The target was a DUF4333 domain-containing protein from Solirubrobacterales.

Target sequence: MTTRFAVSLLAVAALGLGGCSAEVSTGKTVNTDKAEESIGASLSEQLGGTVTVTCPDDVEAKKGDTFTCDAKGSDGRTGTVNVTQKDDDGNISWKLG

Starting minibinder: DYYSRITFKAIAEFEDENGEIITYRFFIIKYKDKNGKQTFVFNARSDKDPEQIYKEVEFDASISDEEAIEKIIEEFAKEYGFKSFTIKSIEKV

All structures and outcomes described here were computational predictions, not measurements.

## Mutant 1: positions 45, 52 and 56

With the binder replacements Arg45 to Trp, Gln52 to Asn and Glu56 to Ile, predicted binding was better. Trp45 rested against target Gln46, which arginine had only grazed. Asn52 gave up a hydrogen bond to target Ser42, kept one to Gln46 and added one to the Trp94 backbone, while Ile56 largely withdrew from target Lys34. No replacement could be credited alone, and all three entered the parent sequence, the best design so far.

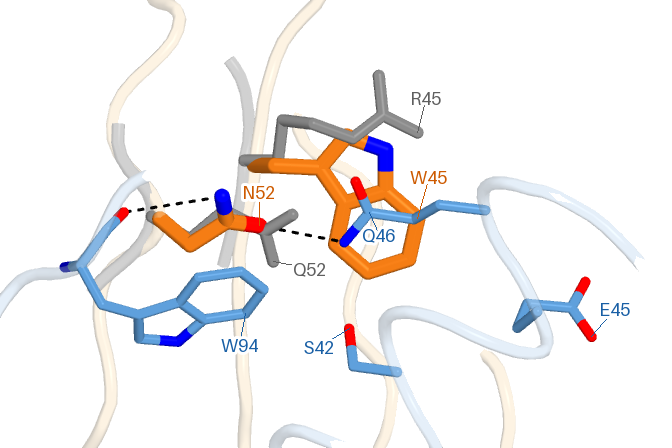
Gln52 to Asn and Arg45 to Trp near target Ser42, Glu45, Gln46 and Trp94, with old side chains gray, new ones orange and target residues blue. Only one of the repeated predictions is pictured each time, with dashes for its possible hydrogen bonds; the description keeps to bonds found in a majority of the models.

## Mutant 2: positions 50 and 52

The computed verdict on Pro50 to Gly with Asn52 to His was essentially unchanged binding. The binder shifted, and its loop, lacking the proline ring, lost most contact with target Lys95. His52 dropped asparagine's extra hydrogen bond to the target Trp94 backbone but preserved the strand pairing there and the bond to Gln46. The parent sequence stayed.

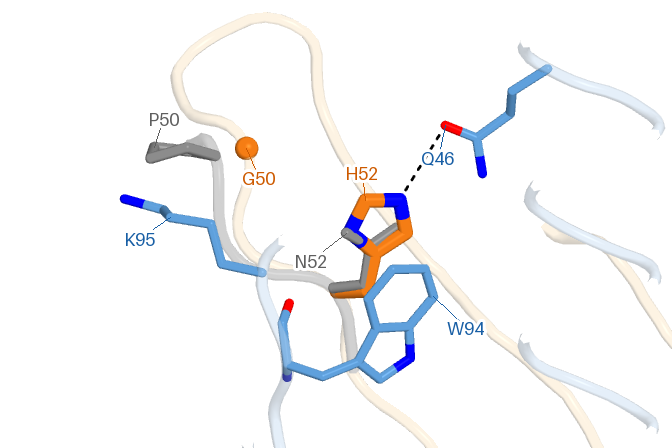
Asn52 to His and Pro50 to Gly near target Gln46, Trp94 and Lys95, with the old binder overlaid on the new pose.

## Mutant 3: position 50

Judged against the parent sequence, Pro50 to Asp improved predicted binding. Like proline, this loop aspartate lay against target Lys95, although the binder moved and its Glu51 left that lysine. A negative charge beside the positive lysine plausibly helped, and Asp50 was carried forward.

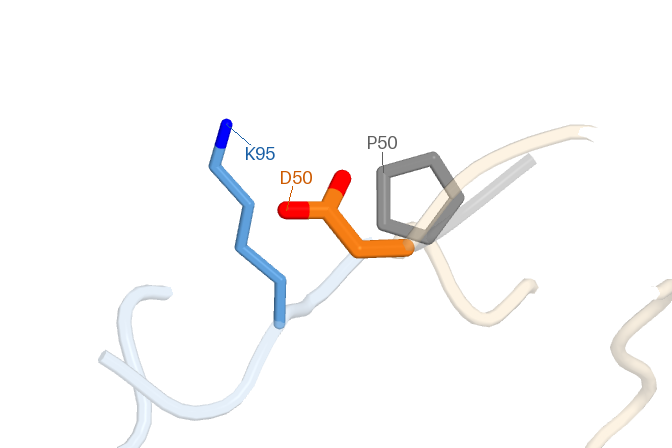
Pro50 to Asp beside target Lys95.

## Mutant 4: positions 31, 50 and 52

Swapped into the parent sequence, Tyr31 to Trp, Asp50 to Tyr and Asn52 to Ser severely impaired modelled binding. Trp31 still touched target Lys34 and Glu37 but lost tyrosine's hydrogen bond to Glu37. Tyr50 only brushed target Lys95, and the short Ser52 made no hydrogen bond to target Gln46. Any of these polar losses could have contributed, and the mutant was dropped.

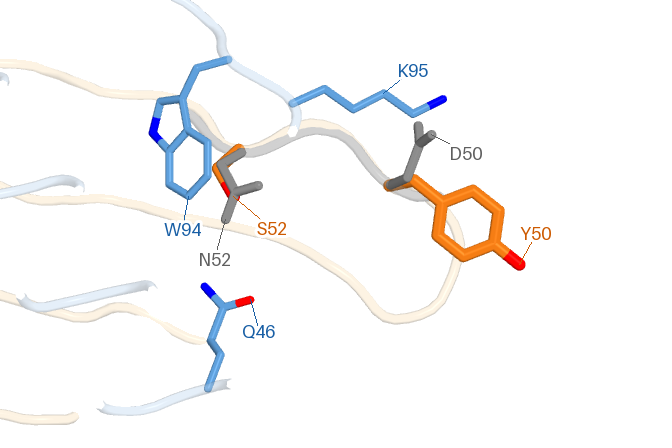
Asn52 to Ser and Asp50 to Tyr near target Gln46, Trp94 and Lys95.

## Mutant 5: positions 9 and 39

Under Lys9 to Gln and Thr39 to Tyr, predicted binding was worse. On the binder's first strand, a salt bridge to target Glu45 became a neutral hydrogen bond, probably a poorer match for an acid. The pose shifted, and Tyr39 leaned on target Lys34 while binder Val41 lost touch with it. Neither replacement was kept.

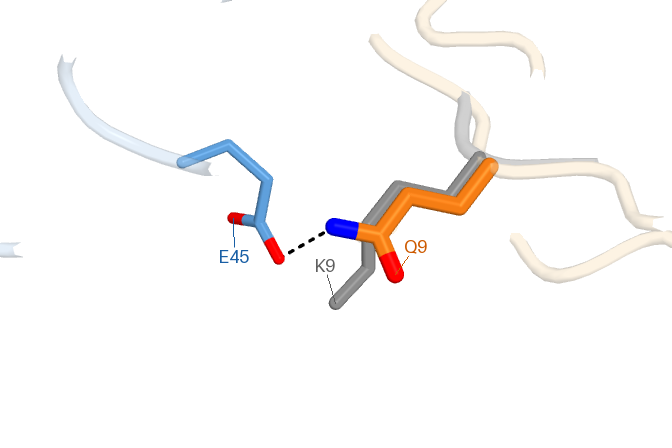
Lys9 to Gln beside target Glu45.

## Mutant 6: positions 31, 45 and 52

The verdict on Tyr31 to Phe, Trp45 to Ala and Asn52 to Gln was greatly reduced predicted binding. Lacking a hydroxyl, Phe31 could not hydrogen-bond to target Glu37, and the small Ala45 no longer reached target Gln46. Gln52 regained its bond to target Ser42 but lost the extra one to the Trp94 backbone. The binder also moved, and the mutant was discarded without a single cause emerging.

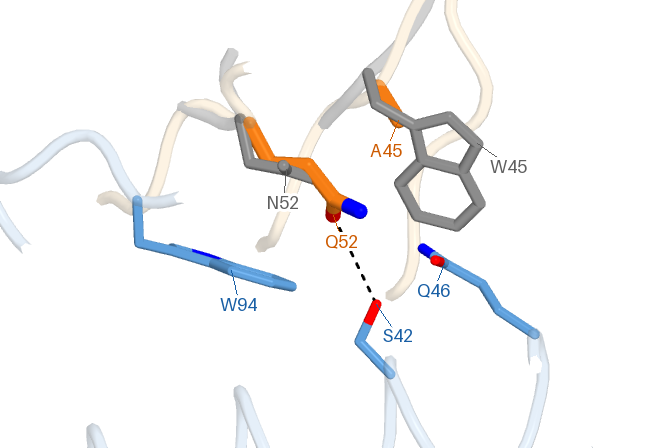
Asn52 to Gln and Trp45 to Ala near target Ser42, Gln46 and Trp94, with the old binder overlaid on the new pose.

## Mutant 7: position 5

Compared with the parent sequence, Arg5 to Lys made no real difference to computed binding. Lysine sat less snugly against target Glu37 but kept the salt bridge, suggesting that either positive side chain could serve on this part of the first strand. The parent sequence was retained.

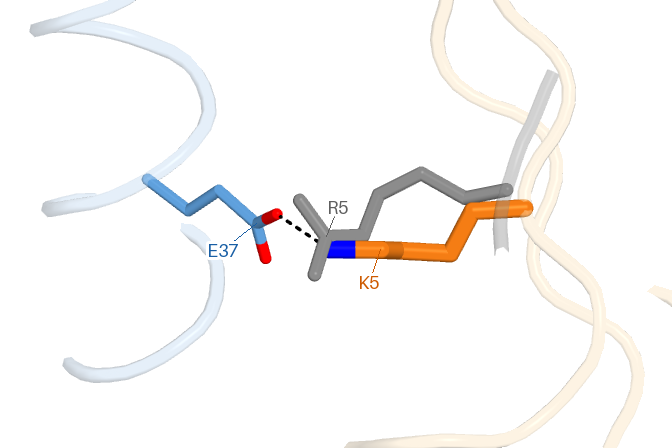
Arg5 to Lys beside target Glu37.

## Mutant 8: position 54

Introduced into the parent sequence, Tyr54 to Lys sharply weakened predicted binding. On the binder's fourth strand, tyrosine had lain against target Ala35 and Ile92 and hydrogen-bonded to the Ala35 backbone. Lysine touched both but bonded to the target Gly90 backbone instead, and the shifted binder lost contacts with target Lys34, Ser38 and Ser42. A flexible, charged chain probably suited this nonpolar patch less than a ring, and Tyr54 stayed.

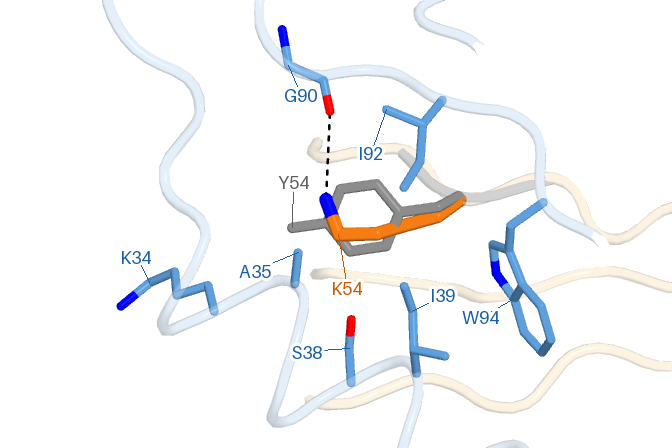
Tyr54 to Lys near target Ala35, Gly90 and Ile92, with the old binder overlaid on the new pose.

## Mutant 9: positions 5, 52 and 53

With Arg5 to His, Asn52 to Lys and Ile53 to Gly, predicted binding was far worse. The binder could not be placed reliably, so its new contacts were unknown. Mostly neutral histidine may have weakened the attraction to target Glu37, lysine may have fitted poorly by target Gln46, or glycine may have loosened the strand paired with the target. None was kept.

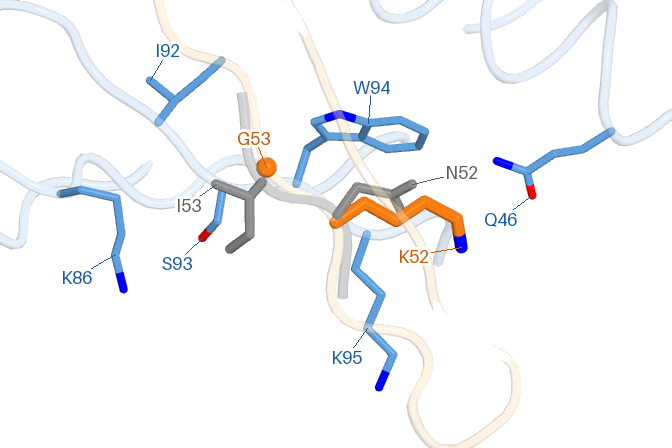
Asn52 to Lys and Ile53 to Gly near target Gln46, Ile92, Ser93 and Trp94.

## Mutant 10: positions 5 and 27

The computed verdict on Arg5 to Lys with Phe27 to Leu was improved binding. Lys5 maintained the salt bridge to target Glu37. On the second strand, Leu27 kept phenylalanine's contacts with target Ala41 and Glu45 but not Ser42, and binder Trp45 now reached target Glu45. Since Lys5 alone had changed little, leucine was the likelier cause, perhaps fitting the target helix better than a bulky ring. Both joined the parent sequence.

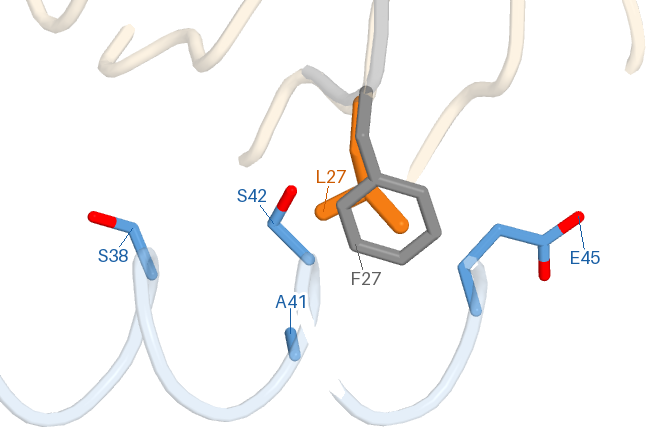
Phe27 to Leu near target Ser38, Ala41, Ser42 and Glu45.

## Mutant 11: positions 31 and 56

Judged against the new parent sequence, Tyr31 to Ile with Ile56 to Ser diminished predicted binding. Ile31 still touched target Lys34 but lost Glu37 entirely, hydrogen bond included. Ser56 gained a hydrogen bond to target Lys34, which apparently did not compensate, and the pair was dropped.

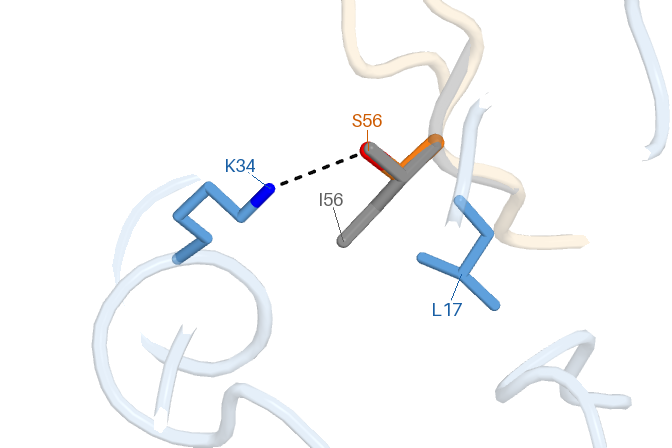
Ile56 to Ser near target Lys34, with the old binder overlaid on the new pose.

## Mutant 12: position 55

Swapped into the parent sequence, Lys55 to Tyr barely altered modelled binding. Both side chains rested against Asn91 in a target loop, which seemed to accept either chemistry. Small gains elsewhere, including a backbone hydrogen bond between binder Ile56 and target Asn91, brought no clear benefit, so Lys55 remained.

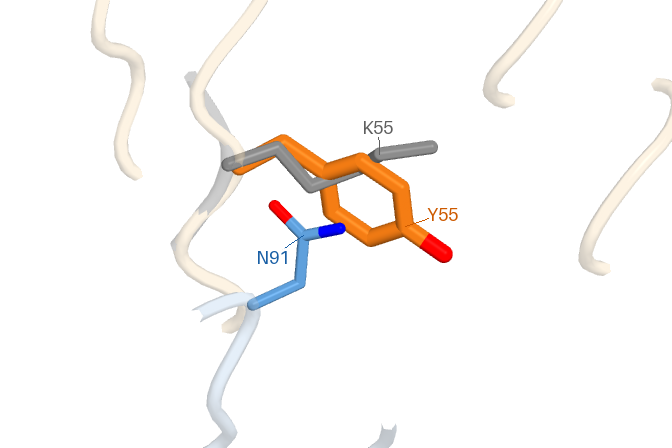
Lys55 to Tyr beside target Asn91.

## Mutant 13: positions 27, 31 and 52

Under Leu27 to Gln, Tyr31 to Phe and Asn52 to Asp, predicted binding was much worse. Gln27 traded contact with target Glu45 for a hydrogen bond to the Ser42 backbone, and Phe31 lost target Glu37. Asp52, lacking asparagine's amide donor, dropped the extra bond to the target Trp94 backbone, while binder Asp50 left target Lys95. The mutant was discarded; like every other that lacked Tyr31, it carried additional replacements that clouded the cause.

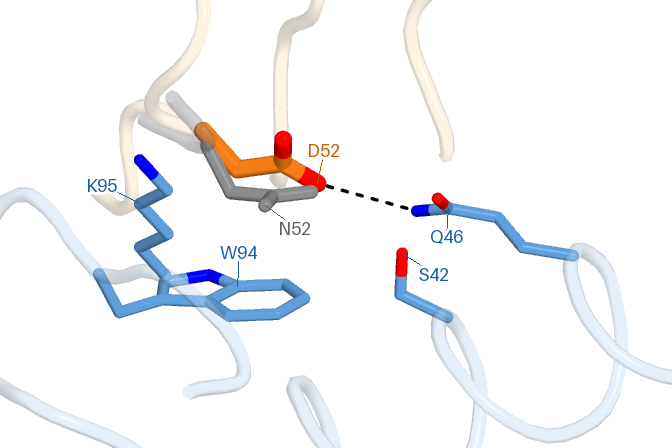
Asn52 to Asp near target Ser42, Gln46, Trp94 and Lys95.

## Mutant 14: positions 51 and 54

The verdict on Glu51 to Leu with Tyr54 to Asn was reduced predicted binding. In the binder loop, Leu51 touched target Ser93 and Lys95 but lost glutamate's hydrogen bond to Ser93. In a shifted pose, Asn54 bonded to target Ser38 and stayed paired with Ile92, yet left Ala35. Losing the ring may have mattered, though Leu51 could have shared the blame. Neither was kept.

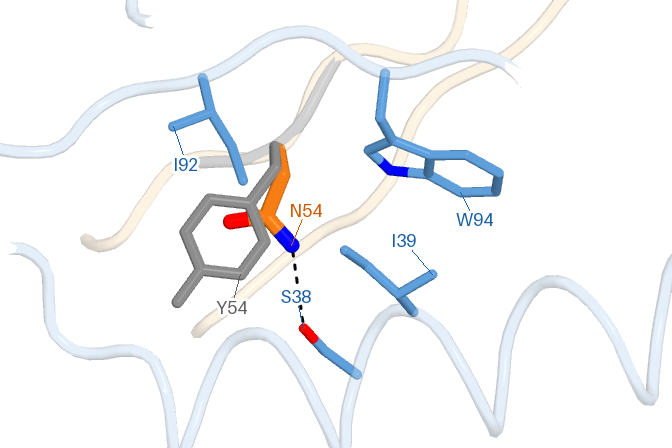
Tyr54 to Asn near target Ser38, Ile39, Ile92 and Trp94, with the old binder overlaid on the new pose.

## Mutant 15: position 54

Judged against the parent sequence, now carrying Lys5 and Leu27, Tyr54 to Lys lowered predicted binding, though less drastically than before. The backbone hydrogen bond again switched from target Ala35 to Gly90, the pose moved, and binder Val41 left target Lys34. New contacts from binder Ile56 to target Gly90 and Asn91 may have softened the loss. Tyr54 was retained.

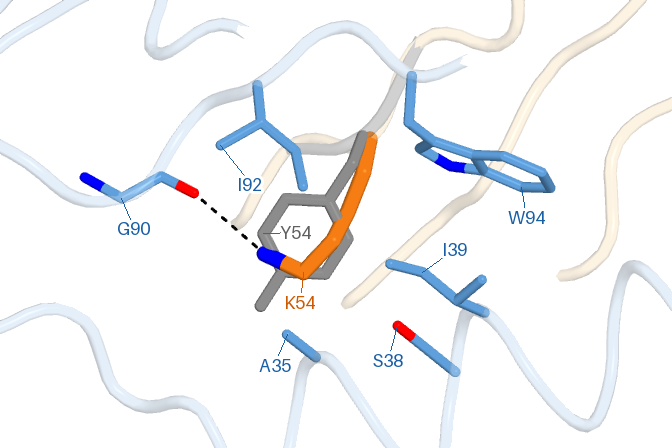
Tyr54 to Lys near target Ala35, Gly90 and Ile92, with the old binder overlaid on the new pose.

## Mutant 16: position 27

Placed in the parent sequence, Leu27 to Ile left computed binding about the same. The binder shifted, and isoleucine touched target Ser42 as well as Ala41 and Glu45. Either medium-sized aliphatic side chain seemed to suit this stretch of helix, and Leu27 stayed.

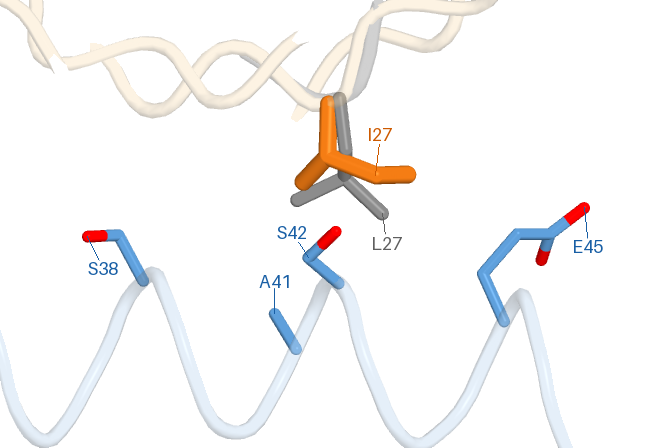
Leu27 to Ile near target Ser38, Ala41, Ser42 and Glu45.

## Mutant 17: position 39

Under Thr39 to Asn, predicted binding was essentially unaffected. Both residues only skimmed target Lys34 from the binder's third strand, suggesting a peripheral role. Minor contacts came and went elsewhere, and the parent sequence stood.

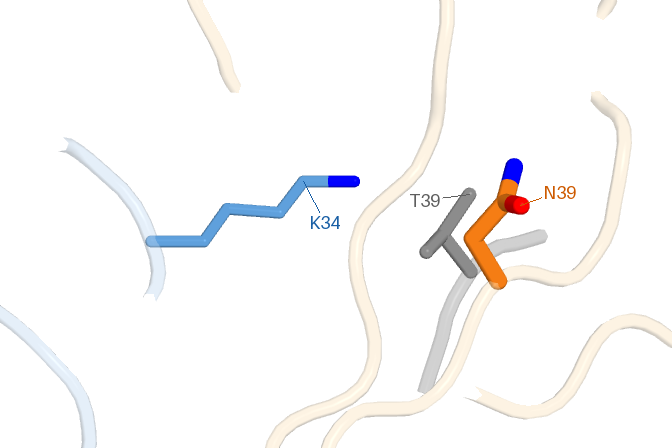
Thr39 to Asn near target Lys34.

## What the predictions favored

Mutant 10 was the best design overall, with a confidently modelled interface and far better predicted binding than the start. It carried Lys5, Leu27, Trp45, Asp50, Asn52 and Ile56.

Final sequence: DYYSKITFKAIAEFEDENGEIITYRFLIIKYKDKNGKQTFVFNAWSDKDDENIYKIVEFDASISDEEAIEKIIEEFAKEYGFKSFTIKSIEKV

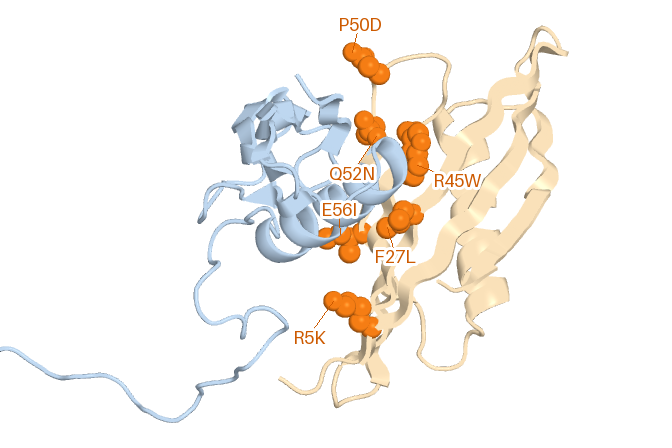
The whole final complex, with the target pale blue, the binder pale orange and side chains that differ from the start as orange spheres.

The predictions favored a binder whose fourth strand paired, through positions 52 and 54, with target Trp94 and Ile92. Tyr54 had the clearest support, covering target Ala35 and Ile92 while bonding to the Ala35 backbone. Position 52 appeared to need a hydrogen bond to target Gln46, supplied by asparagine or histidine. Binder Asn43, never replaced, bonded to target Ser38 and Trp94.

Complementary charges were also favored: lysine or arginine at binder position 5 for target Glu37, Lys9 for target Glu45, and Asp50 for target Lys95, a salt bridge in the final model. Leucine or isoleucine at position 27 suited the target helix. Tyr31, bonded to target Glu37, and Trp45, against target Gln46, looked worth keeping, although neither was tested alone. Positions 39 and 55 tolerated some change.

The predictions argued most clearly against lysine at binder position 54 and, less directly, against removing the Tyr31 hydroxyl, neutralizing Lys9, or putting serine, aspartate or lysine at position 52.